The target is the sulfur carrier subunit of molybdopterin synthase from Acidobacteriota, a small protein that supplies sulfur for building the molybdenum cofactor. The site runs across a helical stretch, a neighboring strand and nearby loops, and the binder is a nanobody.

Target sequence: MPASTAKENIEIDLLFFGATADISGVRRVKRRVSPEIKVSKMLEQVLGEYPKLSTLKLLVSLNREYSTGHEIIHDNDELAIFTAVSGG

Starting nanobody: QVQLVESGGGLVQAGGSLRLSCAASGRTDSIFQMGWFRQAPGKERDIVAAIRWKNGITYYADSVKGRFTISRDNAKNTVYLQMNSLKPEDTAVYYCNARLSPIGGVEGYESWGQGTQVTVSS

Predicted complex (target, then binder):
């Protein structure tokens, strides 16, 4: 198999905090995902896995930097999913 | 921006049915998810059901599972909520919601309709 012509899946850490951890039931989990996936696309997959997250306004960081969703995720990246906490 | 217009609310007896409609206009090509929320007097606005625009994946609140069905019509840019076996506890203003991104905190993240009253009498 010529490895030089195919891109392999990458492995990332998903982190959940506060209400998002309550819904997902985990605080940290590794996921294998398609190479060159965008943050917004990864979050779409997370919402498919944990549909109750749709009840929240989600914020996301990629490697501790707030994300608008346009960034490409790379191998060993850390994606944190959380909310703006509070009553208002 | 996306504009949303709801219709189909009204007064119905317990056990009855209603079908809500929400027509979207404007930047509809950007819609990520549409859904329905409801707000009863003195309560917070809560999600009822949602549908992912591209692949049709749905979410339902536990209180409505098996009784309510969300669906969409791509040609009309319209989402529907079929509400069966209605209970007095379903009485609320129902709001259509469109989200343009899975990520909050960005400009234009979501739009809301004006709301339509559903009243279920015992």
């Amino acid at each position: 198999m010529p490895a030089s012509t195919a891109k392999e899946n990458i492995e990332i850490d998903l982190l959940f905090f506060g209400a998002t951890a309550d819904i997902s039931g985990v605080r940290r989990v590794k996921r294998r995902v398609s190479p060159e996936i965008k943050v917004s696309k990864m979050l779409e997959q997370v919402l498919g896995e944990y549909p109750k997250l749709s009840t929240l306004k989600l914020l996301v960081s990629l490697n501790r930097e707030y994300s608008t969703g346009h960034e490409i995720i790379h191998d060993n990246d850390e994606l944190a999913i959380f909310t703006a906490v509070s009553g208002g | 921006q996306v504009q949303l217009v709801e219709s189909g609310g009204g007064l119905v007896q317990a056990g009855g049915s209603l079908r809500l409609s929400c027509a979207a206009s404007g930047r509809t090509d950007s819609i990520f998810q549409m859904g329905w929320f409801r707000q009863a007097p003195g309560k917070e606005r809560d999600i009822v059901a949602a549908i992912r625009w591209k692949n049709g994946i749905t979410y339902y609140a536990d209180s409505v599972k098996g009784r309510f069905t969300i669906s969409r019509d791509n040609a009309k840019n319209t989402v529907y909520l079929q509400m069966n076996s209605l209970k007095p506890e379903d009485t609320a203003v129902y709001y259509c919601n469109a989200r343009l991104s899975p990520i909050g905190g960005v400009e234009g993240y979501e739009s809301w309709g004006q709301g339509t009253q559903v009243t279920v009498s015992s």

Residues are numbered sequentially along each chain, without an antibody numbering scheme. Every structure and binding change here comes from a computed model of the interface, and none is measured.

## Variant 1: R52I and K54S

The predicted change in binding for R52I with K54S is an increase. In the binder's CDR2, Arg52 only grazes target Glu44, Leu47 and Gly48, and Lys54 has no stable partner. Now Ile52 packs against Leu47, Ser54 hydrogen bonds to Glu44, and binder Ile57 gains contact with target Gly48. Shorter side chains seem to fit this helical surface better than the long, charged originals, though either edit could drive the gain. Both enter the running best.

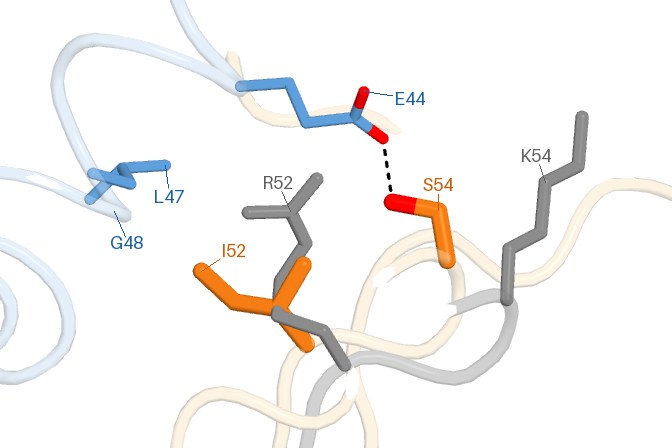
R52I and K54S near target Glu44, Leu47 and Gly48, with old side chains gray, new ones orange and target residues blue. Dashes in these pictures mark polar contacts in a single prediction; the description keeps to bonds found in a majority of the models.

## Variant 2: N55L and G104D

With N55L and G104D, the binder is predicted to fall far short of the running best. Binder Asn55, in CDR2, lies at the fringe of target Glu44, while Gly104, in CDR3, forms a backbone hydrogen bond with the target strand at Leu58. The variant cannot be placed reliably on the target. A charged side chain so close to paired backbones may be hard to accommodate, but N55L could also contribute.

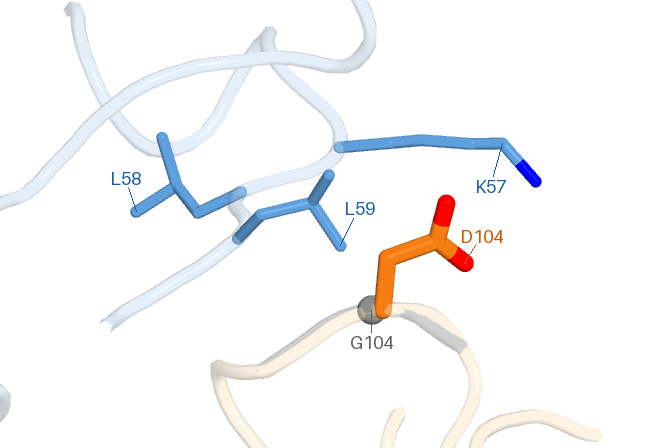
G104D beside target Lys57, Leu58 and Leu59.

## Variant 3: R99F and G104L

The binder is changed by R99F and G104L, and severe impairment of binding is predicted. Arg99, in CDR3, donates hydrogen bonds to the backbone of target Ser54 and Leu56, which phenylalanine's side chain cannot do. Leucine at 104 adds bulk where the binder meets target Leu58. Either could explain why no dependable binding mode emerges.

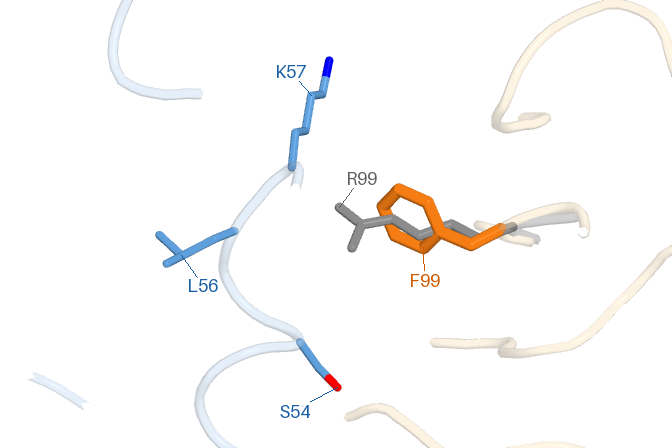
R99F laid onto the earlier design's pose, with target Ser54, Leu56 and Lys57.

## Variant 4: F32L and A50N

The modelled effect of F32L and A50N on binding is strongly detrimental. Phe32, in CDR1, rests on target Glu44 and Leu47, and Ala50, in CDR2, just brushes target Ser54. The variant's placement is uncertain. Leucine may cover the helix less well than a broad ring, or the larger, polar asparagine may fit poorly.

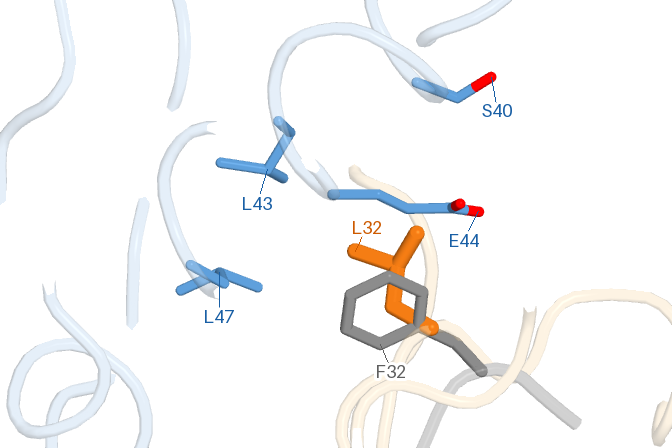
F32L near target Ser40, Leu43, Glu44 and Leu47.

## Variant 5: Y59A and G104A

Judged against the running best, Y59A and G104A confer improved predicted binding. Tyr59, in CDR2, lies against target Pro51, Lys52 and Thr55, whereas Ala59 touches only Pro51. Ala104 preserves the backbone bond to target Leu58 and adds packing against Lys57. Elsewhere, binder framework residue Asp62 gains a salt bridge with target Lys52, and binder Gln33 shifts its hydrogen bond to the backbone of target Ser54.

Removing the ring may let Asp62 reach the lysine, while a methyl group at 104 appears small enough to fit beside the strand. Their separate contributions are unknown, and both edits are carried forward.

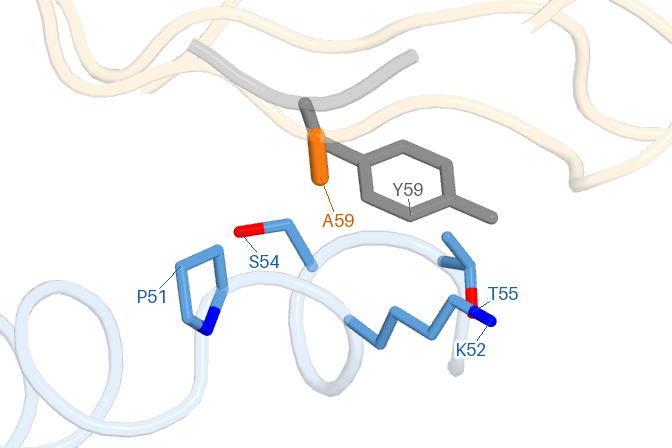
Y59A near target Pro51, Lys52, Ser54 and Thr55.

## Variant 6: Q33F and S54T

For Q33F with S54T, the computed change in binding is a large decrease. In CDR1, Phe33 packs against target Ser54 but cannot replace the hydrogen bond that Gln33 makes to its backbone. Binder Thr54 keeps serine's bond to target Glu44. The lost glutamine bond is thus the likelier cause, although threonine's extra methyl is not tested alone.

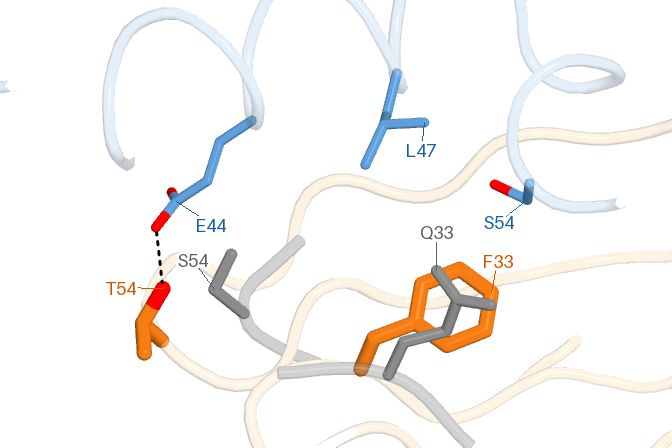
Q33F and S54T with target Glu44, Leu47 and Ser54.

## Variant 7: V106M and Y109R

Carrying V106M and Y109R, the binder is expected to underperform the running best by a wide margin. In CDR3, Val106 packs against target Thr68 and Tyr109 against target Lys57, and neither replacement holds a lasting contact. An aromatic ring suits the hydrocarbon stretch of a lysine, whereas arginine brings a like charge. Flexible methionine may settle less readily than compact valine.

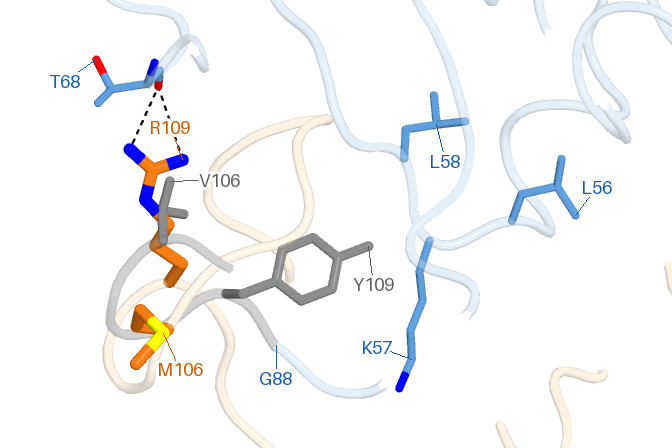
Y109R and V106M with target Leu56, Lys57, Leu58, Thr68 and Gly88.

## Variant 8: Q33S and I103L

Q33S and I103L alter the binder, and sharply weaker binding is predicted. Binder Ser33 loses the bond to the backbone of target Ser54, probably because it is too short. In the running best, CDR3's Ile103 nestles against target Leu43, Val60, Ser67 and Thr68, and leucine keeps all but Ser67. Reach at 33 and branching at 103 may both matter.

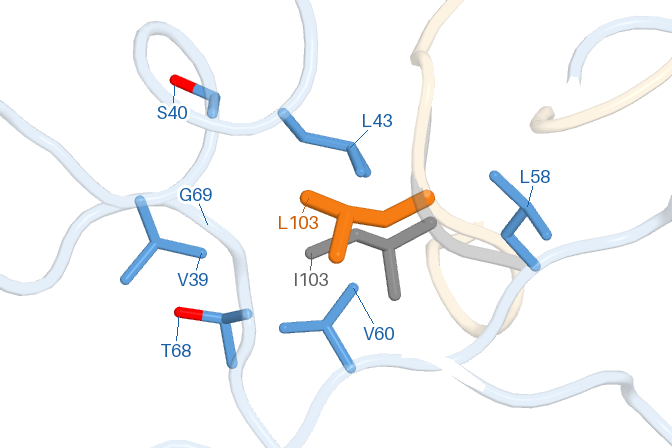
I103L among target Val39, Ser40, Leu43, Leu58, Val60, Thr68 and Gly69.

## Variant 9: I57R and Y109D

The effect of I57R and Y109D on predicted binding is highly unfavorable. Binder Ile57 packs against target Gly48 and Pro51. Arginine retains the Pro51 contact and hydrogen bonds to the Gly48 backbone. Asp109, however, forms no persistent contact, despite a charge opposite to that of target Lys57, and binder Pro102 loses touch with target Ser40. This suggests that charge alone cannot stand in for the tyrosine ring, though Arg57 may carry its own cost.

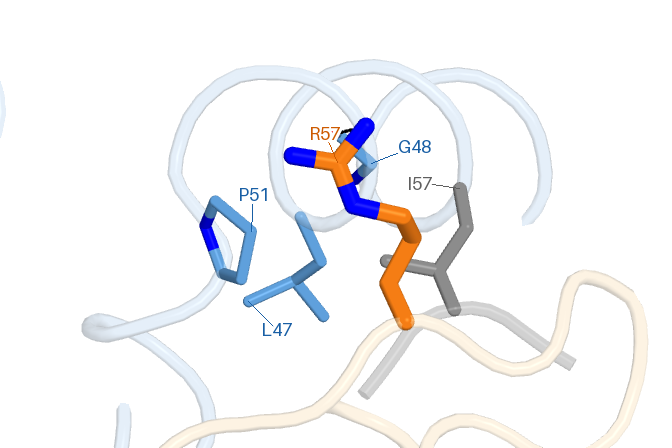
I57R beside target Leu47, Gly48 and Pro51.

## Variant 10: I52L and I57V

Relative to the running best, I52L and I57V give stronger modelled binding. Binder Leu52 still meets target Leu47, and binder Val57 still covers target Gly48 and Pro51. The unchanged contacts do not explain the gain, which may reflect a subtly better fit. Both edits join the running best.

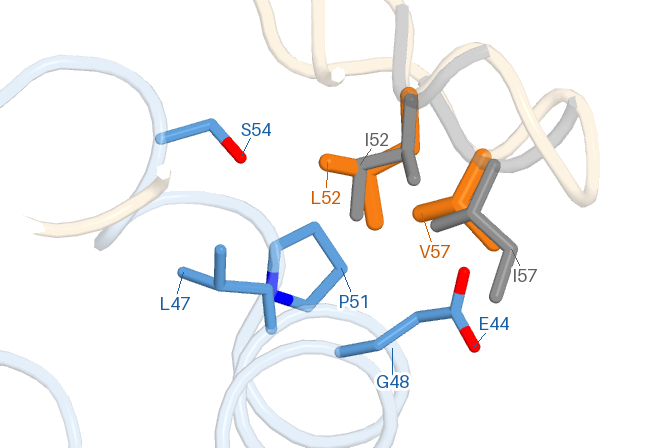
I57V and I52L with target Glu44, Leu47, Gly48, Pro51 and Ser54.

## Variant 11: S54D and Y109N

The predicted change for S54D with Y109N is a steep drop in binding. Binder Asp54 replaces a hydrogen bond to target Glu44 with a nearby negative charge, which should repel it. Asn109 gives up the packing against target Lys57. The rest of CDR3 loosens too, as Pro102, Ile103 and Val106 lose contact with target Ser40, Ser67 and Thr68, respectively.

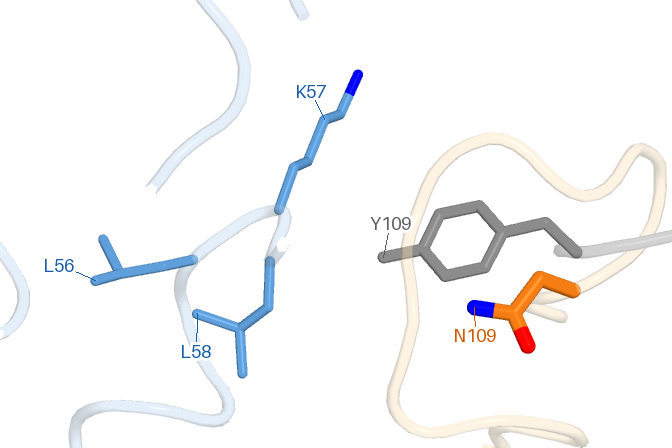
Y109N near target Leu56, Lys57 and Leu58.

## Variant 12: R99G and I103T

Assessed with R99G and I103T, the binder does far worse than the running best in the prediction. Glycine removes the side chain that bonds to the backbone of target Leu56. Threonine keeps isoleucine's branching but is smaller and more polar, probably a poor match for target Leu43 and Val60. With both CDR3 positions altered, no trustworthy arrangement of the complex is found.

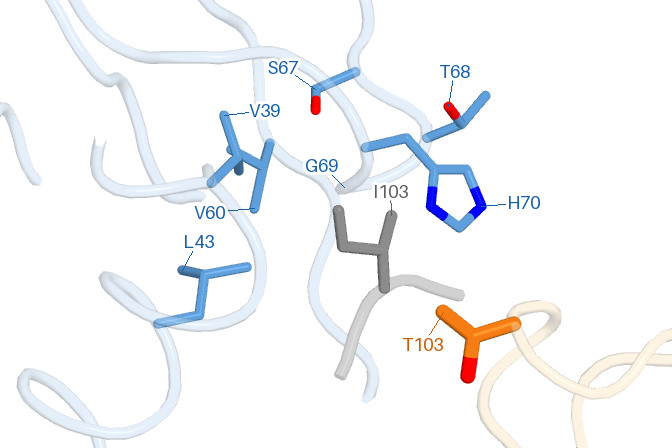
I103T laid onto the earlier design's pose, among target Leu43, Val60, Ser67 and Thr68.

## Variant 13: L52V and I103R

The binder receives L52V and I103R, and a major loss of binding is expected. Valine shortens the side chain that reaches target Leu47, while arginine brings length and charge to the largely nonpolar patch around target Leu43 and Val60. The binder's position is unresolved, so these explanations rest on the earlier contacts.

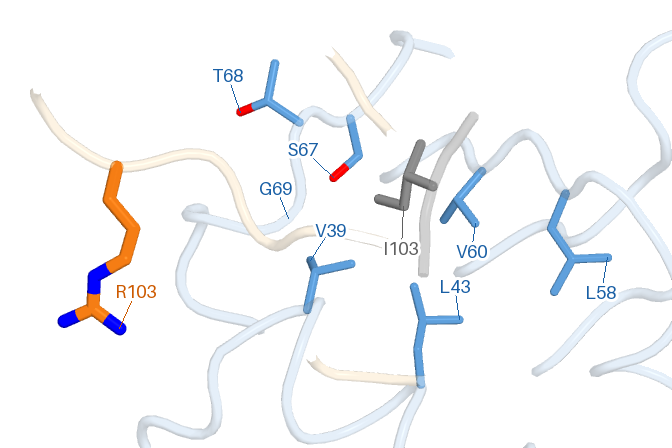
I103R laid onto the earlier design's pose, near target Leu43, Leu58, Val60 and Thr68.

## Variant 14: L52V and Y109A

The computed effect of L52V and Y109A on binding is very harmful. Binder Val52 no longer packs against target Leu47 and only skims target Ser54, while Ala109 loses hold of target Lys57. Both side chains appear too short. At 52, leucine and isoleucine each bridge a gap that valine does not.

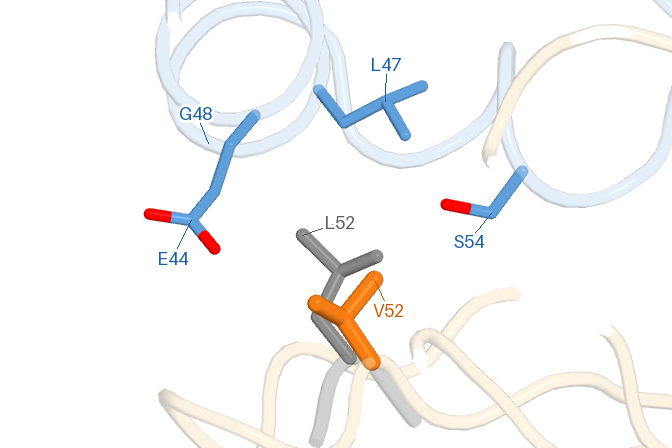
L52V with target Glu44, Leu47, Gly48 and Ser54.

## Variant 15: V57I and T58I

Compared with the running best, V57I and T58I confer diminished predicted binding, though the drop is not drastic. In CDR2, Ile57 covers target Gly48 and Pro51 just as valine does, and residue 58 stays at the margin of Pro51. The contacts offer no explanation. A preference for valine at 57 would agree with variant 10, but neither variant isolates it.

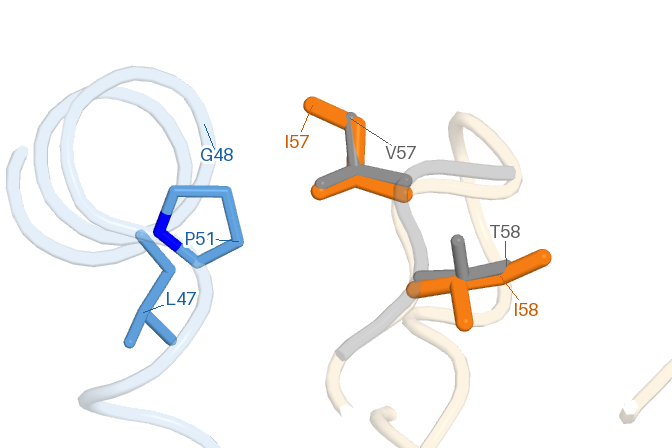
V57I and T58I near target Leu47, Gly48 and Pro51.

## Variant 16: Y109I and E110I

For Y109I with E110I, the modelled change in binding is a large decline. In the running best, CDR3 holds target Lys57 through both Tyr109 packing and a Glu110 salt bridge. Isoleucines supply neither a flat ring nor a negative charge, which plausibly explains why the variant has no reliable placement.

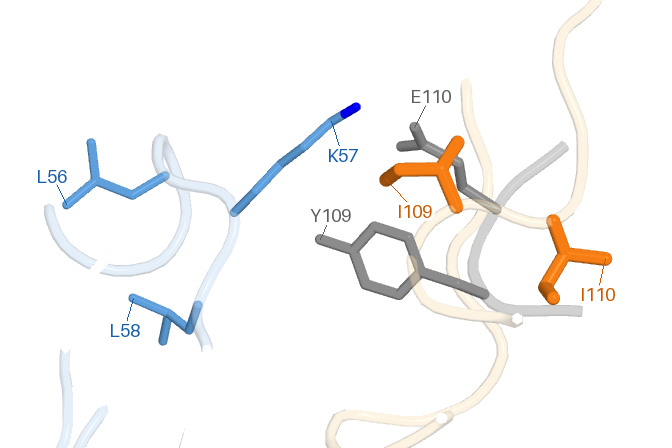
Y109I and E110I laid onto the earlier design's pose, with target Leu56, Lys57 and Leu58.

## Variant 17: S54R and I103L

With S54R and I103L, the binder is predicted to trail the running best badly. Binder Arg54 packs against target Glu44 and forms a salt bridge with it, but also approaches the positive charge of target Lys41. Leu103 keeps target Leu43 and Val60 while losing Ser67 and Thr68, and binder Val106 also leaves Thr68. Repulsion and looser CDR3 packing may together outweigh the salt bridge.

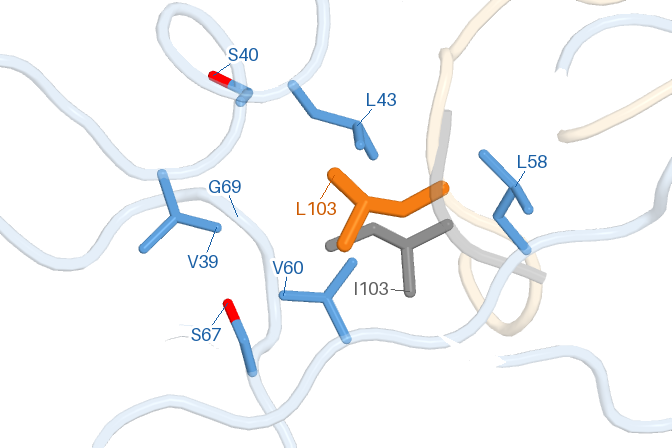
I103L among target Ser40, Leu43, Leu58, Val60 and Ser67.

## Variant 18: S54L and I103R

The binder is changed by S54L and I103R, and greatly impaired binding is predicted. Leucine lacks the hydroxyl that bonds to target Glu44, and arginine again puts a charge beside target Leu43 and Val60. As in variant 13, the complex cannot be modelled with confidence, which casts suspicion on their shared Arg103 without isolating it.

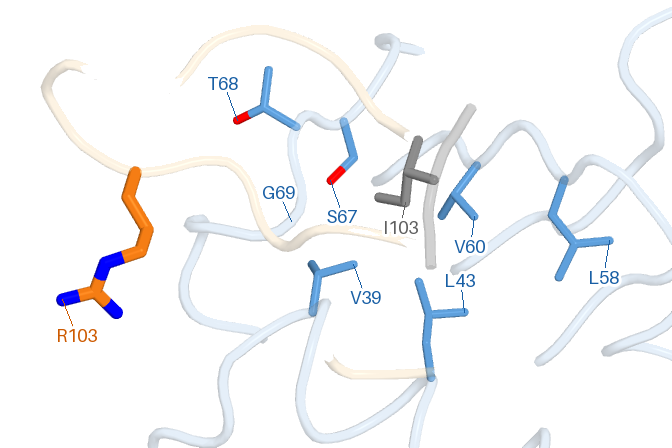
I103R laid onto the earlier design's pose, near target Leu43, Val60, Ser67 and Thr68.

## What the predictions favor

The best design overall is variant 10, which differs from the start by R52L, K54S, I57V, Y59A and G104A. Its interface is modelled with confidence, and its predicted binding is far better than that of the starting nanobody.

Final sequence: QVQLVESGGGLVQAGGSLRLSCAASGRTDSIFQMGWFRQAPGKERDIVAAILWSNGVTAYADSVKGRFTISRDNAKNTVYLQMNSLKPEDTAVYYCNARLSPIAGVEGYESWGQGTQVTVSS

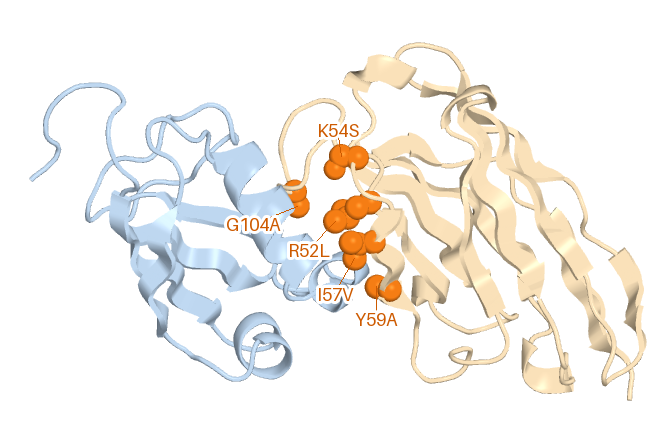
The final complex, with the target pale blue, the binder pale orange and side chains that differ from the start shown as orange spheres.

Because the edits come in pairs, preferences at single positions remain inferences. Along the target's helical stretch, the predictions favor modest, mostly nonpolar binder side chains: Leu52 against Leu47, Val57 over Gly48 and Pro51, and Ala59 beside Pro51. Target Glu44 is served by the ring of binder Phe32 and the small hydroxyl of binder Ser54, while target Lys52 pairs with binder Asp62.

The backbone of target Ser54 and Leu56 calls for hydrogen bond donors with reach, supplied by binder Gln33 and Arg99. Binder Ile103 fills the patch formed by target Leu43, Val60, Ser67 and Thr68, flanked by Pro102 and Val106. A small residue at binder 104 keeps the backbone pairing with target Leu58, and target Lys57 is best met by an aromatic ring and an acid, binder Tyr109 and Glu110.

The predictions argue against bulk or charge at binder positions 54 and 104, and against shortening 52 to valine. They also discourage replacing Gln33, Arg99, Ile103 or Tyr109, since every variant that does so is predicted to bind far worse, even when it gains a hydrogen bond or salt bridge elsewhere.